Changes to a nanobody designed against a Thermoactinomycetaceae GNAT protein

The target is an acetyltransferase (GNAT) domain-containing protein from Thermoactinomycetaceae.

Target sequence: MTSIHLSLDLTQTTLSTPPSMDPNYYFFALSSEEDSEKNRKMLYELVREGVLDDPGHKSGDFETYHDFINNIYYKHYWKHRETTFLASHHGKWIGLTTLTVNGNKAHNGLTVVTKEHRGFGIATALKQKMILVCLEKGIQSISTHVASTNDPMLSINRKLGFIKTP

Starting nanobody, numbered sequentially along the chain: QVQLVESGGGLVQAGGSLRLSCAASGFTVSKAVTWWYRQAPGKEREWVAAIASRDGRTWYADSVKGRFTISRDNAKNTVYLQMNSLKPEDTAVYYCNVLDLSNIPNLNDYWGQGTQVTVSA

Co-folded model of the target and the binder:
């Protein structure tokens, strides 16, 4: 199983939004939310589902909640909370895409939508909003990695204008 | 409260022109990305044009390039779609859609009610 490297050139991209969706879907950055145990648990379960469902993930296991908080949450998700983008439905967090920014370049990390909410364009919407935030910040390119067997994510990235890089 | 009101639609003969307006309140159009979409009867809503918040850069669908122009008037807090050389296939309800980038971390976009454009042969 190989990882495919993709890049989006923001100096040449075309802007679009997804079609209208159920009005109970809300999109926001983690920075709007409290650092509360309720929110940490929602994020943990979302990240856990995304990692375990990734066909590139080799083990059938993921960190415990406490190890996630101690080793990952504060060092990555909370640190980058202004560019950790979330979707909720009736108050439940059901979608996530992450971005780290370094100068005029950015890296799109994990993207996940819970199983019940797949097929409604939510991952595409999250990534489109991420792209728009990058344009507003003056970022010139977004890189990402996708497992070669993750056909749904490859399709989404291709539709958004991501191009395979060597 | 965010509100978007489209206006300027109507009936026009092929080859004619219309200018649509999207009047905004509750946010500043120069700090938002604005799109125009259209939906013909029985068809999916399709993107037509966009104007970026940061540099005012514009984009157009291939079907309208050279005929339609998106613009904004910051003093009136309004986005326009100038539609020239209209064709019967441009007949649709036209909607404006915005994402207010000054309201991050809120990333919800908003839609207007739409305005009907009908182009007769």
């Amino acid at each position: 199983m190989t990882s495919i490297h993709l890049s989006l050139d923001l100096t040449q991209t075309t802007l679009s939004t997804p079609p209208s969706m159920d009005p109970n879907y809300y999109f926001f950055a983690l920075s709007s939310e409290e650092d509360s145990e309720k929110n940490r648990k929602m994020l943990y379960e979302l990240v856990r589902e995304g990692v375990l469902d990734d066909p590139g993930h080799k083990s059938g296991d993921f960190e415990t909640y406490h190890d996630f908080i101690n080793n990952i949450y504060y060092k990555h998700y909370w640190k980058h909370r202004e560019t950790t983008f979330l979707a909720s439905h009736h108050g439940k967090w059901i979608g996530l895409t992450t971005l780290t920014v370094n100068g005029n370049k950015a890296h799109n990390g994990l993207t996940v939508v819970t199983k019940e909410h797949r097929g409604f364009g939510i991952a595409t919407a999250l990534k489109q909003k991420m792209i728009l935030v990058c344009l507003e910040k003056g970022i010139q390119s977004i890189s990402t990695h996708v497992a070669s067997t993750n056909d749904p994510m490859l399709s989404i990235n291709r539709k958004l204008g991501f191009i395979k890089t060597p | 409260q965010v509100q978007l009101v489209e206006s300027g639609g109507g009936l026009v003969q092929a080859g004619g022109s219309l200018r649509l307006s999207c009047a905004a309140s509750g946010f500043t159009v120069s700090k938002a990305v604005t799109w125009w979409y259209r939906q013909a009867p029985g068809k999916e809503r399709e993107w037509v044009a966009a104007i970026a918040s940061r540099d005012g850069r514009t984009w157009y669908a291939d079907s309208v390039k050279g005929r339609f122009t998106i613009s904004r008037d910051n003093a009136k807090n309004t986005v326009y779609l100038q539609m020239n050389s209209l064709k019967p296939e441009d007949t649709a309800v036209y909607y404006c859609n915005v994402l207010d980038l000054s309201n991050i971390p809120n990333l919800n976009d908003y839609w207007g009610q739409g305005t009907q454009v009908t182009v007769s042969a």

All structures and binding outcomes here are computed, and none comes from an experiment.

The first design changes the nanobody's CDR3 with Leu101Phe and ranks worse than the start. Leu101 rests against Glu136 in a target helix, while phenylalanine also reaches the neighboring Leu132 and Val133. The wider contact brings no benefit, perhaps because a rigid ring fits this surface poorly.

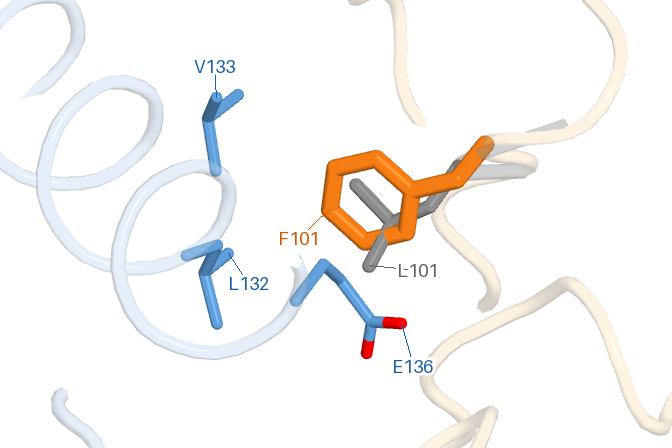
Leu101Phe is shown by target Leu132, Val133 and Glu136, with the old side chain gray, the new one orange and target residues blue. Here and below, any dashes link polar atoms that lie close in one sampled model; the discussion ignores those that don't recur across predictions.

Trp59Phe/Leu101Arg is computed to be strongly unfavorable and yields no reliable binding pose. In the starting CDR2, Trp59 hydrogen-bonds to the backbone of target Thr13 and lies against Thr14 and Leu15. Phenylalanine has no ring NH to donate such a bond, and arginine puts a charge beside a partly nonpolar helix face. Either change could be responsible.

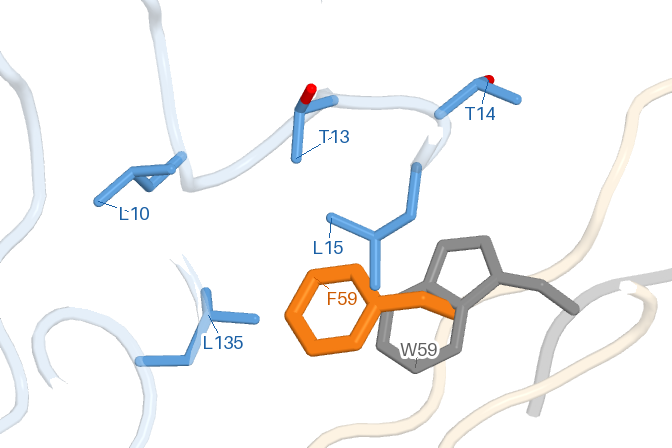
Trp59Phe is shown with target Leu10, Thr13, Thr14, Leu15 and Leu135.

Ser53Gly/Pro105Ala comes out ahead in the prediction and becomes the current lead. Gly53 in CDR2 gives up the serine's hydrogen bond to target Glu136. In CDR3, Ala105 only grazes the target, losing the proline's packing and its backbone hydrogen bond with target Ala29, but binder Ile104 now makes a backbone bond to that residue. Binder Arg57 also gains a bond to the backbone of target Leu10, and binder Leu101 reaches target Val133. The smaller residues may let the loops settle differently, though their separate effects are unknown.

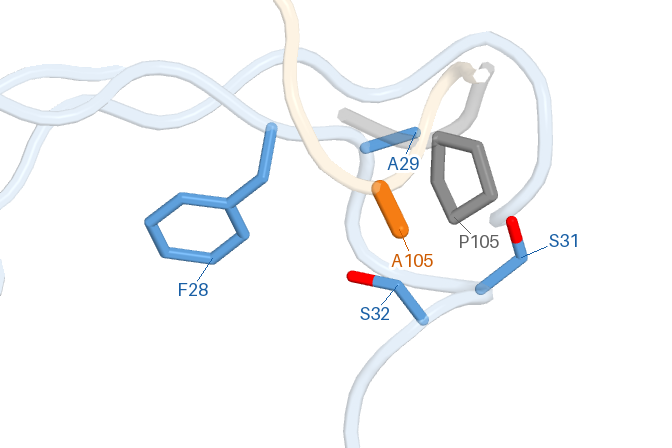
Pro105Ala is shown with target Phe28, Ala29, Ser31 and Ser32.

With Trp35Tyr/Ala105Leu, the design falls far behind the current lead in the prediction, and no dependable pose emerges. Trp35 in CDR1 spans target Leu15, Pro18 and Leu132, a nonpolar patch that the smaller tyrosine may cover less well. Leucine might also crowd the site that Ala105 only brushes.

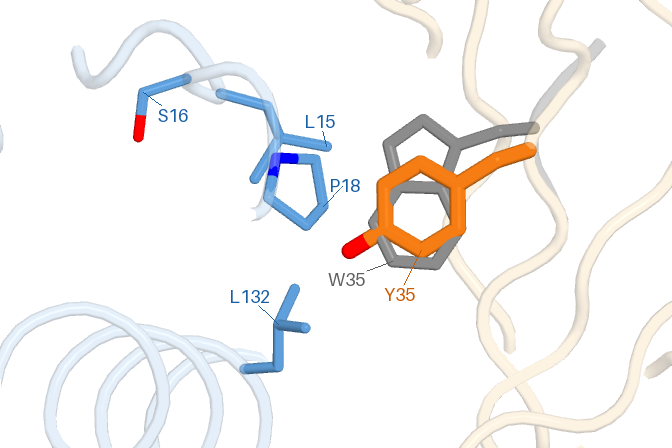
Trp35Tyr is shown with target Leu15, Ser16, Pro18 and Leu132.

Asp55Gly/Asn106Arg is predicted to boost binding, and both changes are carried forward. Position 55 in CDR2 has no persistent target contact before or after. In CDR3, Asn106 skims target Phe27, whereas Arg106 lies against Tyr26 on the same strand. Arginine's long chain and flat charged group suit an aromatic neighbor, but the glycine could also contribute by altering loop shape or removing a charge.

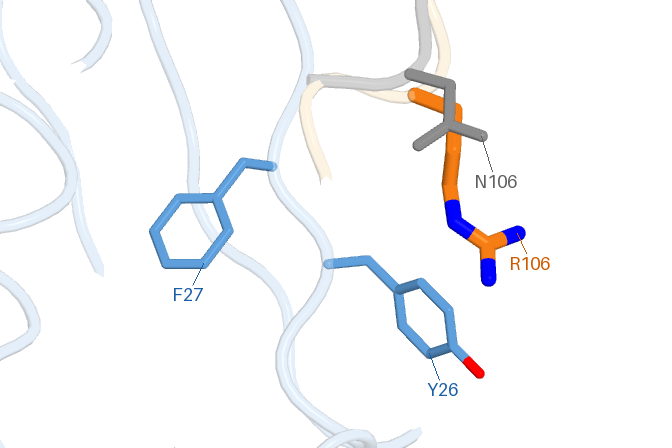
Asn106Arg is shown with target Tyr26 and Phe27.

Arg54Lys/Ala105Asp ranks worse than the current lead. Lys54 in CDR2 keeps the backbone hydrogen bond and packing with target Glu136 but loses the arginine's contacts with Lys137 and Gly138. Asp105 sits against target Ser32, and binder Trp35 loses touch with target Leu15. The cost could lie in the shorter reach at 54 or the new charge at 105.

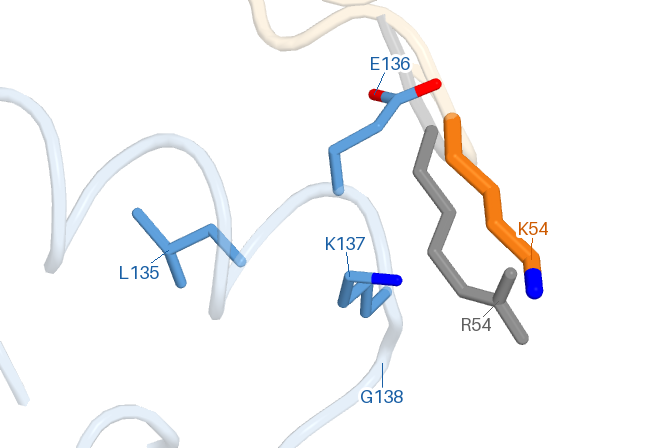
Arg54Lys is shown with target Leu135, Glu136, Lys137 and Gly138.

Leu101Phe, made this time on the current lead, is predicted to destabilize the complex markedly. Both side chains meet target Leu132, Val133 and Glu136, so the ring adds no partner. Meanwhile, binder Trp47 loses its packing against target Thr17, as does binder Ile104 against target Ala29, suggesting that the extra bulk shifts the nanobody.

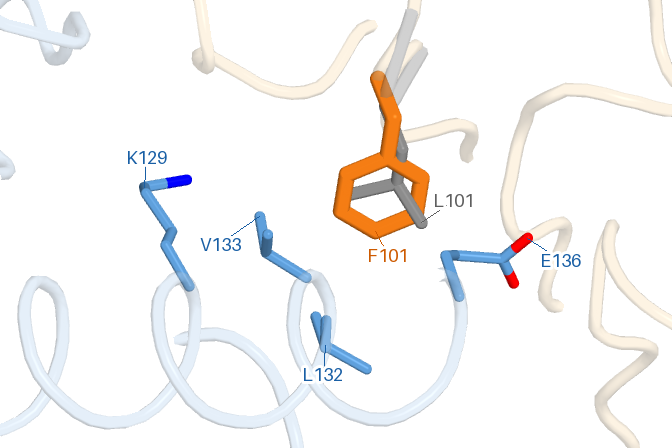
Leu101Phe is shown with target Lys129, Leu132, Val133 and Glu136.

Leu107Gly is computed to be highly unfavorable, leaving the pose uncertain. Leu107 in CDR3 pairs its backbone with target Phe27, makes a backbone hydrogen bond to Lys129, and nestles against Phe27, Phe28 and Phe85. Glycine could in principle keep the backbone bonds, so the loss probably reflects an emptied aromatic site and a looser loop.

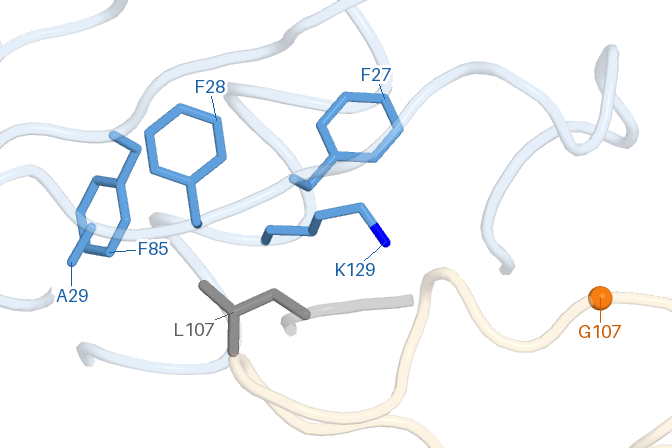
Leu107Gly, laid onto the earlier design's pose, is shown with target Phe27, Phe28, Ala29, Phe85 and Lys129.

Ile104Thr/Ala105Phe ranks far worse than the current lead. Thr104 loses the isoleucine's backbone bond and packing with target Ala29 and only brushes Ser31. Phe105 lies against target Glu82 and Val133, and binder Trp35 loses target Pro18. CDR3 appears to be displaced from the target strand, although neither change can be singled out.

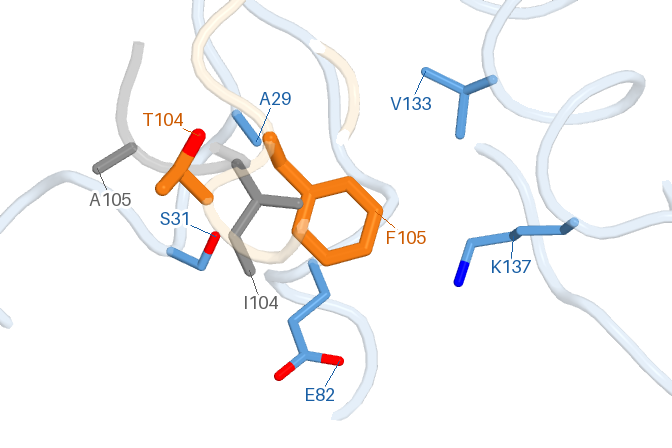
Ile104Thr/Ala105Phe is shown with target Ala29, Ser31, Glu82, Val133 and Lys137, with the old binder laid onto the new pose.

Leu101Asn is predicted to diminish binding sharply, and no convincing pose is found. Asparagine is close to leucine in size, but its polar amide is a poor partner for target Leu132 and Val133. Together with the phenylalanine designs, this suggests that the position needs both nonpolar character and moderate size.

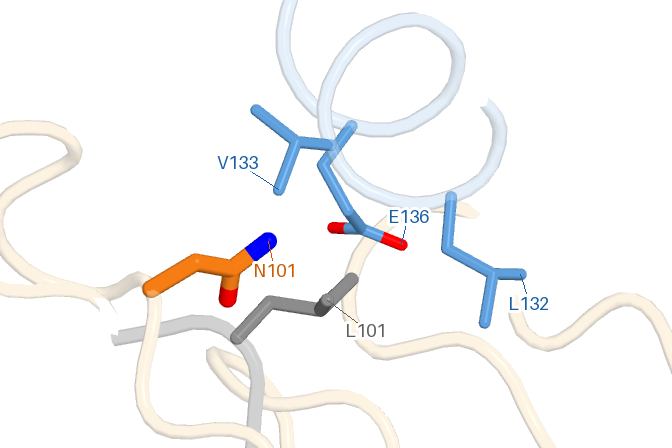
Leu101Asn is shown with target Leu132, Val133 and Glu136.

Arg54His/Leu101Phe comes out well behind in the prediction. His54 keeps its hold on target Glu136 but no longer reaches Lys137 or Gly138, and Phe101 meets the same helix residues as leucine. Leu101Phe alone is already very costly on this lead, so the histidine's effect is unclear.

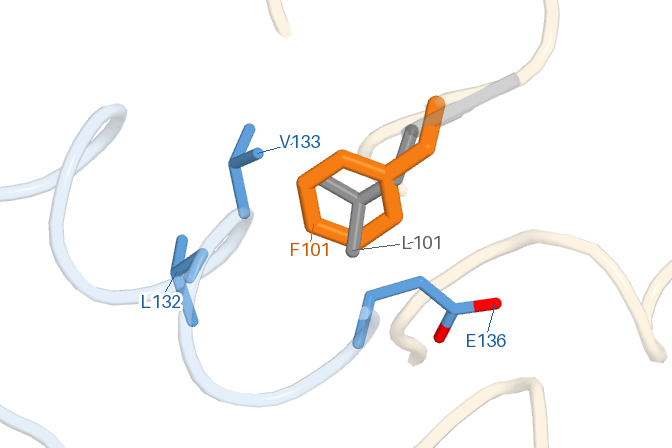
Leu101Phe is shown in this paired design with target Leu132, Val133 and Glu136.

Gly53Ser/Arg54Lys is computed to be unfavorable. The restored serine only grazes target Glu136, without its original hydrogen bond. Lys54 still lies against that glutamate but loses the backbone bond and the contacts with target Lys137 and Gly138. Binder Ile104 trades its packing on target Ala29 for Ser32, while binder Trp35 and Trp47 lose target Pro18 and Thr17, respectively. The pair seems to disturb the fit well beyond CDR2.

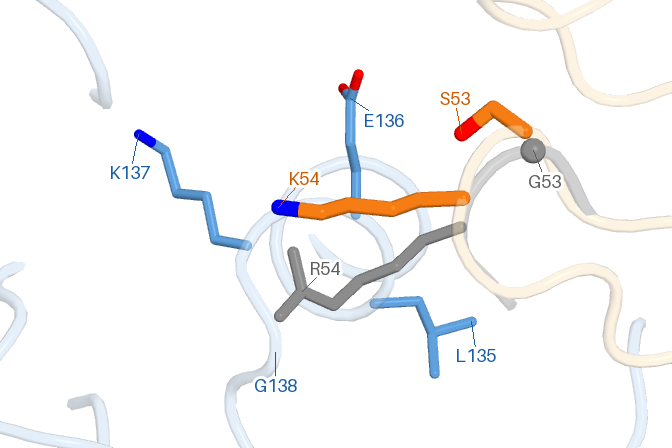
Gly53Ser/Arg54Lys is shown with target Leu135, Glu136, Lys137 and Gly138.

Leu107Glu is predicted to destabilize the complex severely, with no trustworthy pose. It would put a carboxylate where leucine meets target Phe27, Phe28 and Phe85. Burying that charge is probably too costly even with target Lys129 nearby, and, like glycine, glutamate cannot supply the leucine's nonpolar packing.

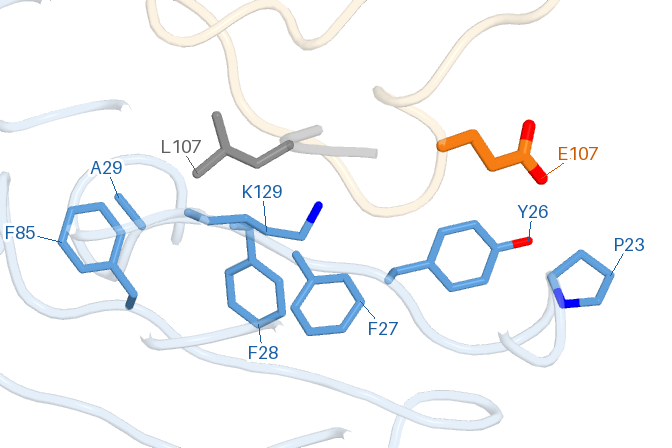
Leu107Glu, laid onto the earlier design's pose, is shown with target Pro23, Tyr26, Phe27, Phe28, Ala29, Phe85 and Lys129.

Leu99Ile ranks better and becomes the current lead. In CDR3, Leu99 presses against target Leu132, whereas isoleucine only lightly touches Leu132 and Lys129. Its own contacts do not explain the gain. Binder Leu107 now packs against target Lys129, so the side chain's earlier branching may help by repositioning the loop.

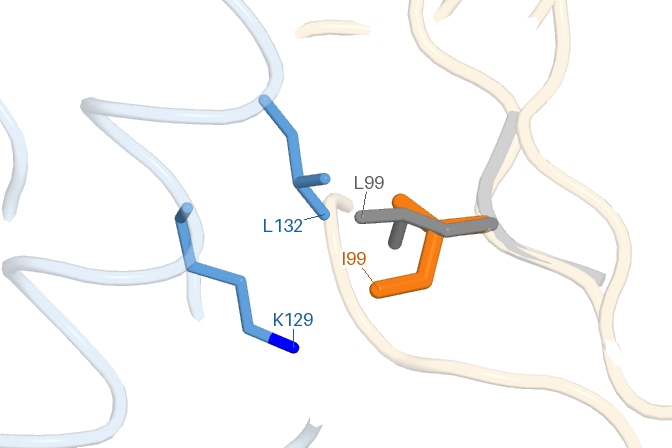
Leu99Ile is shown with target Lys129 and Leu132.

Arg54Lys on its own leaves the prediction essentially unchanged and is not kept. Lysine retains the backbone bond and packing with target Glu136 while giving up Lys137 and Gly138. Those outer contacts therefore seem dispensable, which points toward Ala105Asp and Gly53Ser as the costs in the earlier pairs, although the lead has since changed.

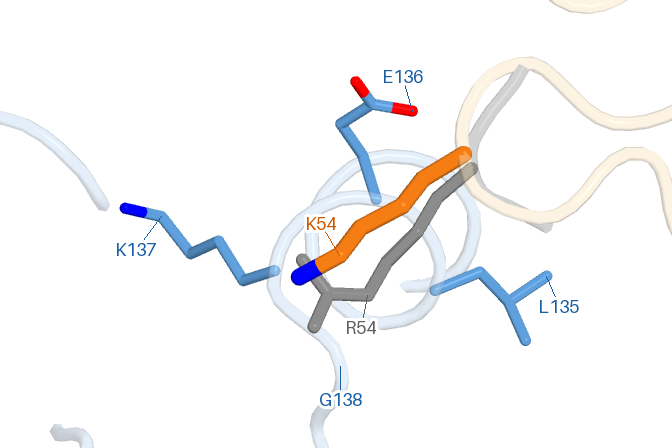
Arg54Lys is shown as a single change with target Leu135, Glu136, Lys137 and Gly138.

The best design overall carries Ser53Gly/Asp55Gly/Leu99Ile/Pro105Ala/Asn106Arg. It ranks far better than the start, and its interface is predicted with confidence.

Best design sequence: QVQLVESGGGLVQAGGSLRLSCAASGFTVSKAVTWWYRQAPGKEREWVAAIAGRGGRTWYADSVKGRFTISRDNAKNTVYLQMNSLKPEDTAVYYCNVIDLSNIARLNDYWGQGTQVTVSA

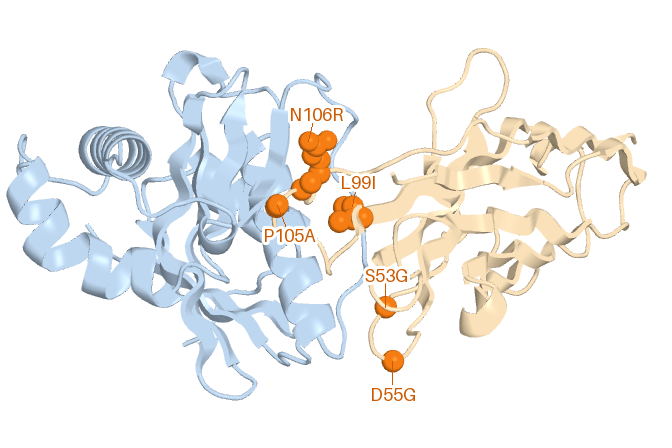
The whole final complex is shown with the target pale blue, the binder pale orange and side chains that differ from the start as orange spheres.

For this target, the predictions favor a CDR3 that runs along the strand from Tyr25 to Ala29, hydrogen-bonding to its backbone through binder Ile104, Leu107 and Asn108, with Arg106 against target Tyr26. They favor leucine at binder position 107, among the target's phenylalanines, and at 101, against its helix, with isoleucine at 99. Binder Val33 and Trp35 supply nonpolar cover for target Leu132, while binder Arg57 and Trp59 donate hydrogen bonds to the target's Leu10 to Thr13 loop. Binder position 54 accepts arginine or lysine beside target Glu136. Small residues appear preferable at binder positions 53 and 105, though that evidence comes only from paired changes, as does the case for keeping both tryptophans. The predictions argue most clearly against an aromatic or polar side chain at binder position 101 and against glycine or a negative charge at 107.